A nanobody against a bacterial Gfo/Idh/MocA family oxidoreductase

The starting design is a 120-residue nanobody modelled against a bacterial Gfo/Idh/MocA family oxidoreductase, or possibly one domain of it. All structures and binding outcomes here come from computation, and none has been measured.

Target sequence: MKKLRIGLVGAGRMGAFHAETIEKRLSGAELYAVADPVSGAAEKLIHTLGSSAKAYDNPLDMFKDSGVDGVVIASPARTHAENIIRAAQNGKAVFCEKPMAVTIEEADRVIQTVNEYNVPLQVGFNLL

Starting nanobody, numbered sequentially rather than by an antibody scheme: DVQLVESGGGLVQPGGSLRLSCAASGDISGIFAMGWYRQAPGKQRELVATIRINGNTNYADSVKGRFTISRDNAKNTVYLQMNSLRPEDTAVYYCNAGKIGLLLSVLEYWGQGTLVTVSS

Structure prediction before any mutation:
Amino acid sequence: MKKLRIGLVGAGRMGAFHAETIEKRLSGAELYAVADPVSGAAEKLIHTLGSSAKAYDNPLDMFKDSGVDGVVIASPARTHAENIIRAAQNGKAVFCEKPMAVTIEEADRVIQTVNEYNVPLQVGFNLL
Amino acid sequence: DVQLVESGGGLVQPGGSLRLSCAASGDISGIFAMGWYRQAPGKQRELVATIRINGNTNYADSVKGRFTISRDNAKNTVYLQMNSLRPEDTAVYYCNAGKIGLLLSVLEYWGQGTLVTVSS
Repeated sequence: MKKLRIGLVGAGRMGAFHAETIEKRLSGAELYAVADPVSGAAEKLIHTLGSSAKAYDNPLDMFKDSGVDGVVIASPARTHAENIIRAAQNGKAVFCEKPMAVTIEEADRVIQTVNEYNVPLQVGFNLL
Repeated sequence: DVQLVESGGGLVQPGGSLRLSCAASGDISGIFAMGWYRQAPGKQRELVATIRINGNTNYADSVKGRFTISRDNAKNTVYLQMNSLRPEDTAVYYCNAGKIGLLLSVLEYWGQGTLVTVSS
């Protein structure tokens, strides 16, 4: 069976931890893409890992990549709800660090969107 | 949890065609890929073809140009069109699905298999 092709949102310290775990410790997943709006951040992480992943500046472009099966969201918490919603609208399974959202209104929108697009959502994601 | 039901197997002459079907039902949210494997008597099970939910396909070298995998998203069904069949294609054909599990794991599901016999 083929591996899960994972797009990572956020190339900061927690994102780097997830990227390394996916590349080196998981047998069922592979790092397919990394997105970070900070110029050069995604490329630097990919280079450090020796990965063949694609780099994106804008996560929205990564969510539209048909090669991505699911996304790991490791960006700042204030960005979680929008990234979940946009990924779900593009049919991507979502694995998101807690919290899912920072307001009740955002949480309701996340749940509504995930149900509408019928994509899996896992929150509190921890690869320890 | 996920049930896979194959159909379409049978006896066919060399050079003939068959179309296999595999219907997925149950808790199918999170299936990201489906495919076909085959096992001839006394042989190891081998990959035949896979299709990702995005439409990307992959084929074993032995079947390229003769077999086509396709998917009907509305019916949650994958098909294997087998043309120009040869005696060495004789095997039990198994449907397989990969589903997203917890913490980026992959859950595999298998059908019961359908027998294809290519013989004069």

The binder's CDR3 lays Ile100, Leu104 and Val106 against a hydrophobic patch that includes target Leu4 and Phe95, while its backbone hydrogen-bonds to target Gln122. Binder Phe32 in CDR1 and Arg52 in CDR2 meet the target's lysine-rich N-terminus and Asp69. Each mutant is compared with the template, the best design so far.

1. What happens when the binder takes N58E and E108Y together? The pair comes out ahead in the prediction and forms the new template. In CDR2, Asn58 only grazes target Lys2, whereas Glu58 makes a salt bridge with it. In CDR3, Tyr108 keeps the contact with target Met1 and adds a hydrogen bond to the Lys2 backbone. Binder Trp110 also reaches Met1. Either mutation, or both, could explain the gain.

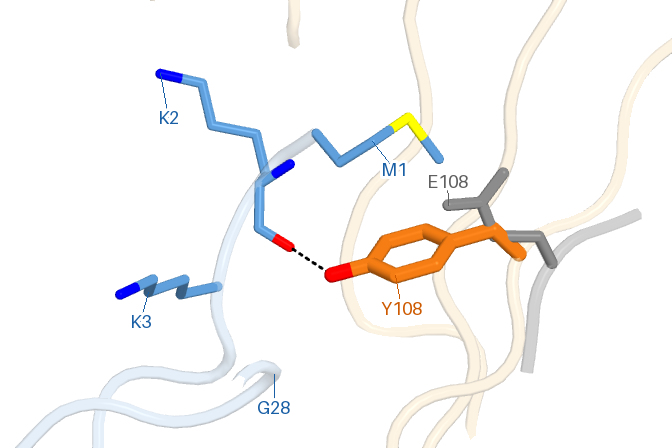
E108Y beside target Met1, Lys2, Lys3 and Gly28, with the old side chain gray, the new one orange and target residues blue. These views use one predicted model apiece and draw its polar contacts as dashes; a bond that most other predictions lack is treated as absent in the text.

2. How does the template respond to N56F with G101S? The modelled interface deteriorates sharply, and the mutant cannot be placed reliably. In the template, CDR2 Asn56 hydrogen-bonds to target Ser66, which a phenylalanine side chain cannot do. Gly101 in CDR3 bonds to target Gln122 through its backbone, in a shape serine might disturb. The two effects cannot be separated.

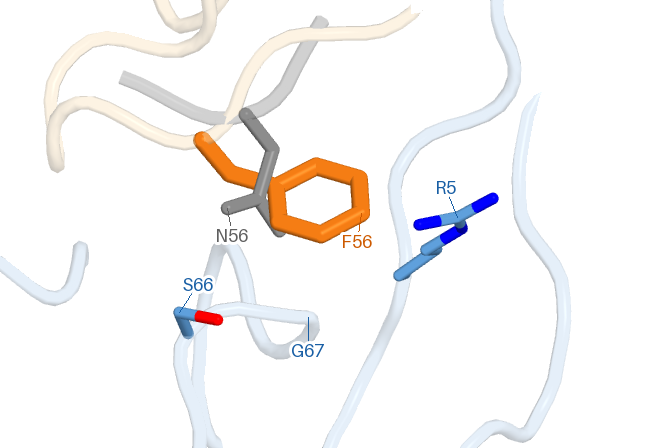
N56F with target Arg5, Ser66 and Gly67.

3. What does R52F do in CDR2? It is predicted to be severely damaging, leaving no dependable binding arrangement. Although binder Arg52 sits near the like charge of target Arg5, it forms a salt bridge with target Asp69 and a hydrogen bond to the Lys3 backbone. A phenyl ring can supply neither, which probably accounts for the loss.

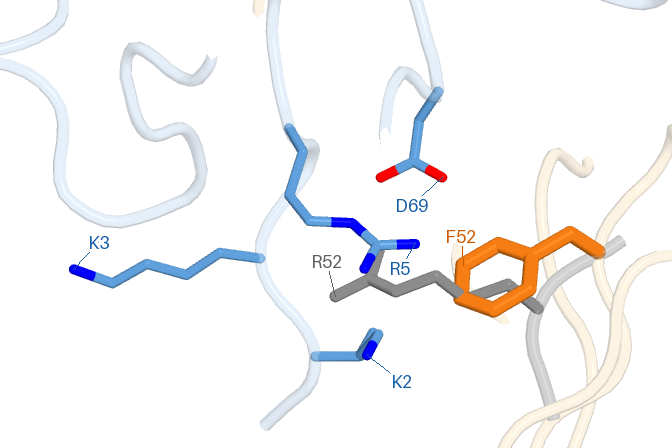
R52F with target Lys2, Lys3, Arg5 and Asp69.

4. What follows from L102P in CDR3? It is predicted to be tolerated, with no clear gain, so the template stays. Leucine and proline both merely brush target Gln122, suggesting that this side chain contributes little and that the loop can accept proline's restricted backbone.

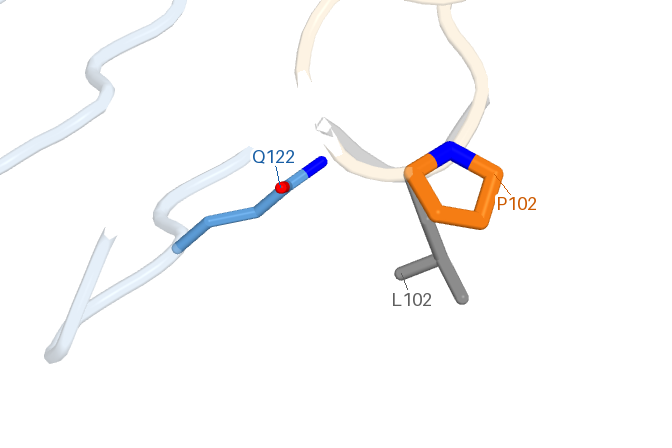
L102P with target Gln122.

5. How does A33I fare in CDR1? Predicted affinity is much higher, and this mutant becomes the template. Ala33 hardly reaches target Lys2, but isoleucine rests against it, plausibly along the lysine's hydrocarbon stem. Binder Phe32 and Thr50 give up their contacts with Lys2, while Val106 settles against target Leu4.

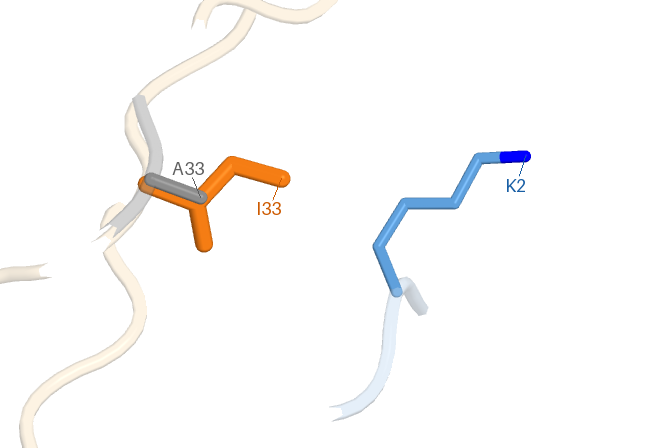
A33I with target Lys2.

6. What does L102P do now that Ile33 is present? The prediction is again essentially unchanged, and Leu102 is kept. Either residue makes only a glancing contact with target Gln122.

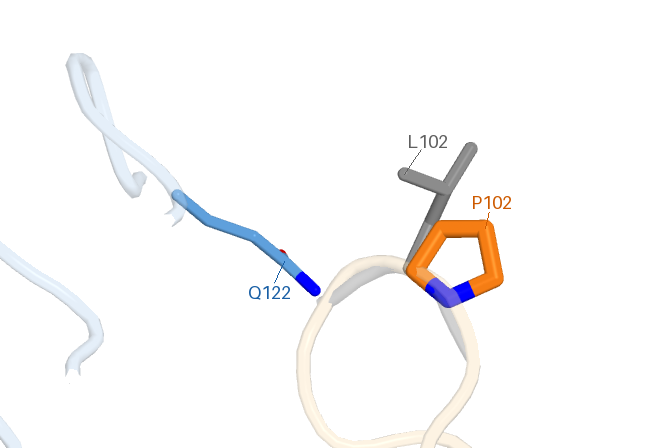
L102P in the Ile33 template, with target Gln122.

7. What is the effect of V106Y in CDR3? It is predicted to destabilize the complex greatly, and no trustworthy placement emerges. The template's compact Val106 nestles against target Leu4 and Gly28. Tyrosine is likely too large for that space.

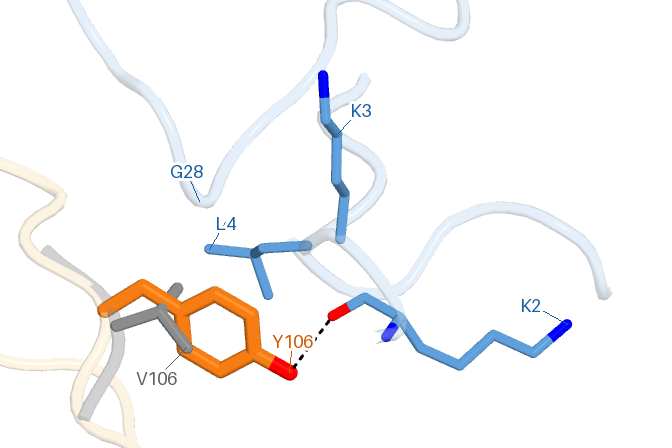
V106Y with target Lys2, Lys3, Leu4 and Gly28.

8. Where does G30L in CDR1 lead? The mutant falls far behind in the prediction. Leucine turns a faint touch on target Pro120 into real packing, and binder Asn54 gains a hydrogen bond to the target Val68 backbone. However, CDR3 loses its backbone bonds to target Gln122, and Leu104 leaves target Val72. The added bulk seems to unseat the neighboring loop.

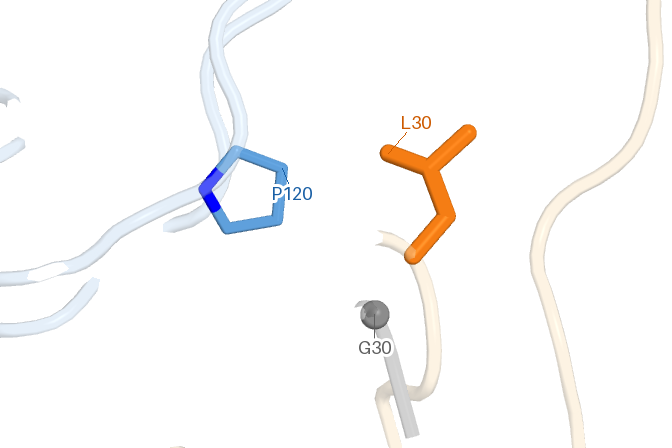
G30L with target Pro120.

9. And what about L103G in CDR3? The modelled interface improves, and the mutation joins the template. Gly103 retains the backbone hydrogen bond to target Gln122, while positions 103 and 104 both lose contact with target Phe125. These contacts do not explain the gain, though glycine may let the loop adopt a less strained shape.

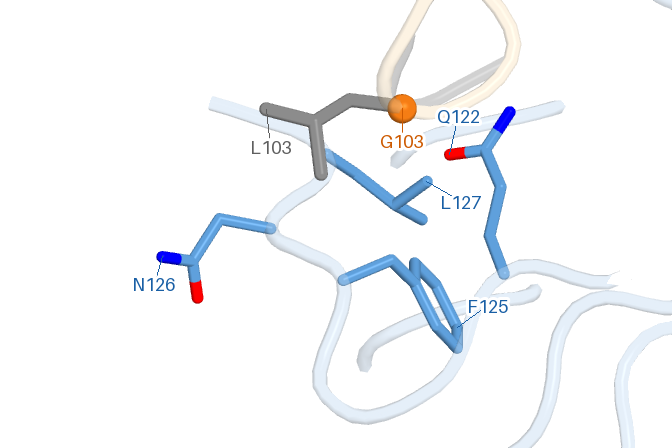
L103G with target Gln122, Phe125, Asn126 and Leu127.

10. How does Y108D compare? Predicted affinity is far lower. Aspartate forms a salt bridge with target Lys2, but gives up tyrosine's packing against Met1 and its hydrogen bond to the Lys2 backbone. Binder Val106 also loses target Leu4, although Phe32 and Asn54 gain contacts elsewhere. Charge pairing here appears to be a poor substitute for tyrosine's fit.

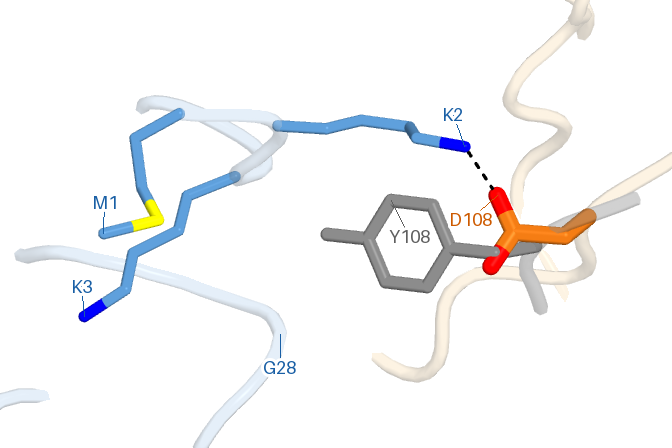
Y108D with target Met1, Lys2, Lys3 and Gly28.

11. What comes of combining L104A and V106Y? The pair is predicted to be highly damaging, and the binder's position becomes uncertain. In the template, Leu104 lies among target Ile6, Ile22, Leu26, Val72, Phe95 and Leu127, a pocket that alanine would probably leave largely empty. But V106Y does severe damage alone in an earlier template, so the cost of L104A is unknown.

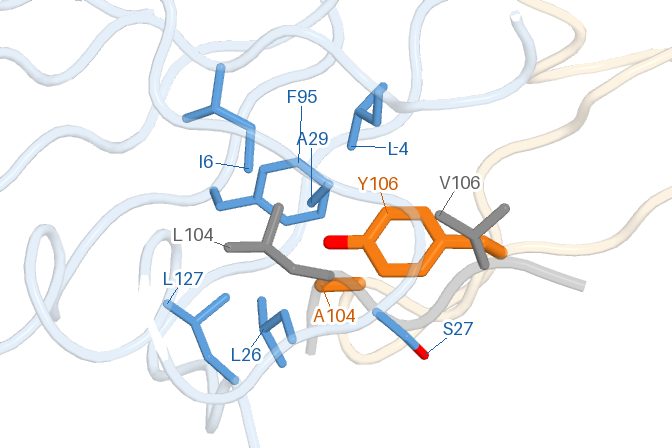
L104A and V106Y with target Leu4, Ile6, Leu26, Phe95 and Leu127.

12. What changes with F32L in CDR1? The modelled interface deteriorates substantially. Phe32 lies against target Lys3 and Leu4, whereas leucine keeps Leu4 and trades Lys3 for Ala93. Binder Ile33 and Ile100 pick up contacts, but Leu104 loses target Val72. Hydrophobicity alone seems insufficient, so the ring's broad, flat shape may matter.

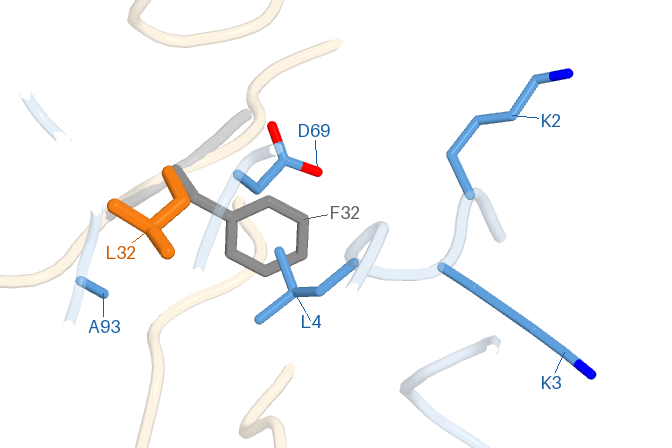
F32L with target Lys2, Lys3, Leu4, Asp69 and Ala93.

13. How do G30N and R52L fare together? They come out far behind in the prediction. Asn30 finds no lasting partner, and Leu52 touches target Asp69 without arginine's salt bridge or its bond to the Lys3 backbone. Despite some new contacts, binder Phe32 loses target Lys3, Asn54 loses Ser66 and Leu104 loses Val72. Both positions also suffer when mutated singly to other residues, so either could be responsible.

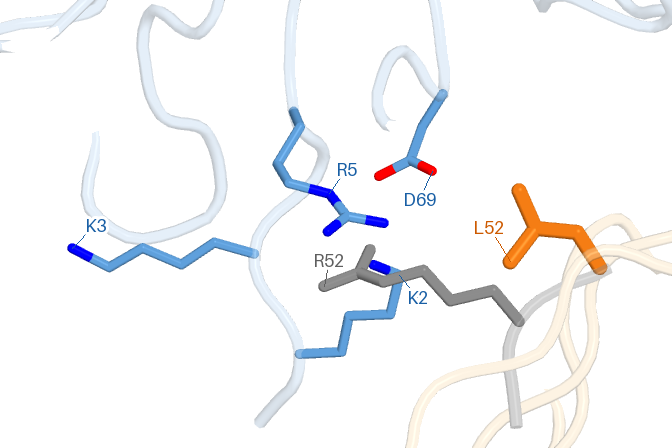
R52L with target Lys2, Lys3, Arg5 and Asp69.

14. What does the isomer swap I33L bring? Predicted affinity is lower. Both side chains lie against target Lys2, so the contacts do not account for the difference. Isoleucine branches closer to the backbone, which may suit the local shape better.

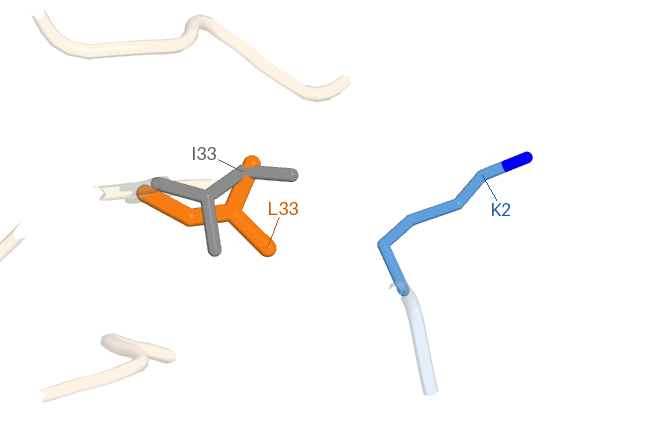
I33L with target Lys2.

15. How does F32R turn out? It is predicted to destabilize the complex strongly. Arginine keeps target Leu4, touches Asp69 and hydrogen-bonds to the Gly91 backbone, but loses Lys3. Binder Ile33 and Asn54 gain contacts, while Asn56 loses its bond to the target Ser66 backbone. As with leucine, the new contacts apparently cannot replace the aromatic ring.

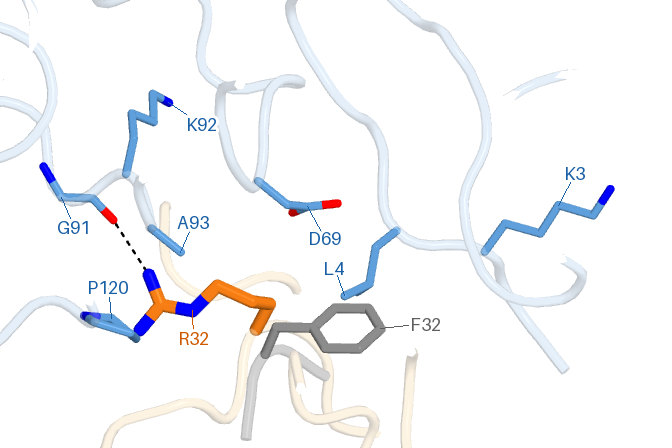
F32R with target Lys3, Leu4, Asp69, Gly91 and Ala93.

The best design overall is mutant 9, carrying A33I, N58E, L103G and E108Y. It comes out far ahead of the start in the prediction, with a confidently modelled interface.

Final sequence: DVQLVESGGGLVQPGGSLRLSCAASGDISGIFIMGWYRQAPGKQRELVATIRINGNTEYADSVKGRFTISRDNAKNTVYLQMNSLRPEDTAVYYCNAGKIGLGLSVLYYWGQGTLVTVSS

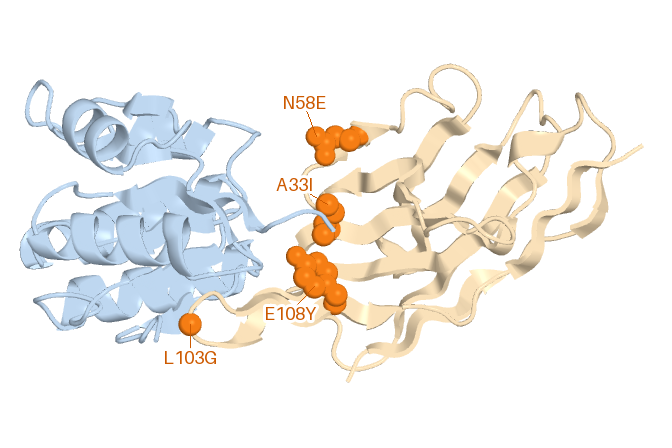
The whole final complex, with the target pale blue, the binder pale orange and side chains that differ from the start as orange spheres.

At this target's N-terminus, the predictions favor shaped, largely nonpolar side chains: binder Phe32 against Lys3 and Leu4, Ile33 against Lys2, and Tyr108 against Met1. CDR2 supplies polar partners, with Arg52 pairing with target Asp69, and Asn54 and Asn56 bonding to the Ser66 backbone. Glu58 bridges target Lys2 and Arg5 in the final model, though its benefit is never isolated.

At the hydrophobic patch, the favored CDR3 keeps aliphatic Ile100, Leu104 and Val106, while Gly101 and Gly103 offer their backbones to target Gln122. Position 102 accepts leucine or proline. The predictions argue against bulk at binder positions 30 and 106, a nonpolar residue at 52, aspartate at 108, and replacing Phe32 or Ile33 even with leucine.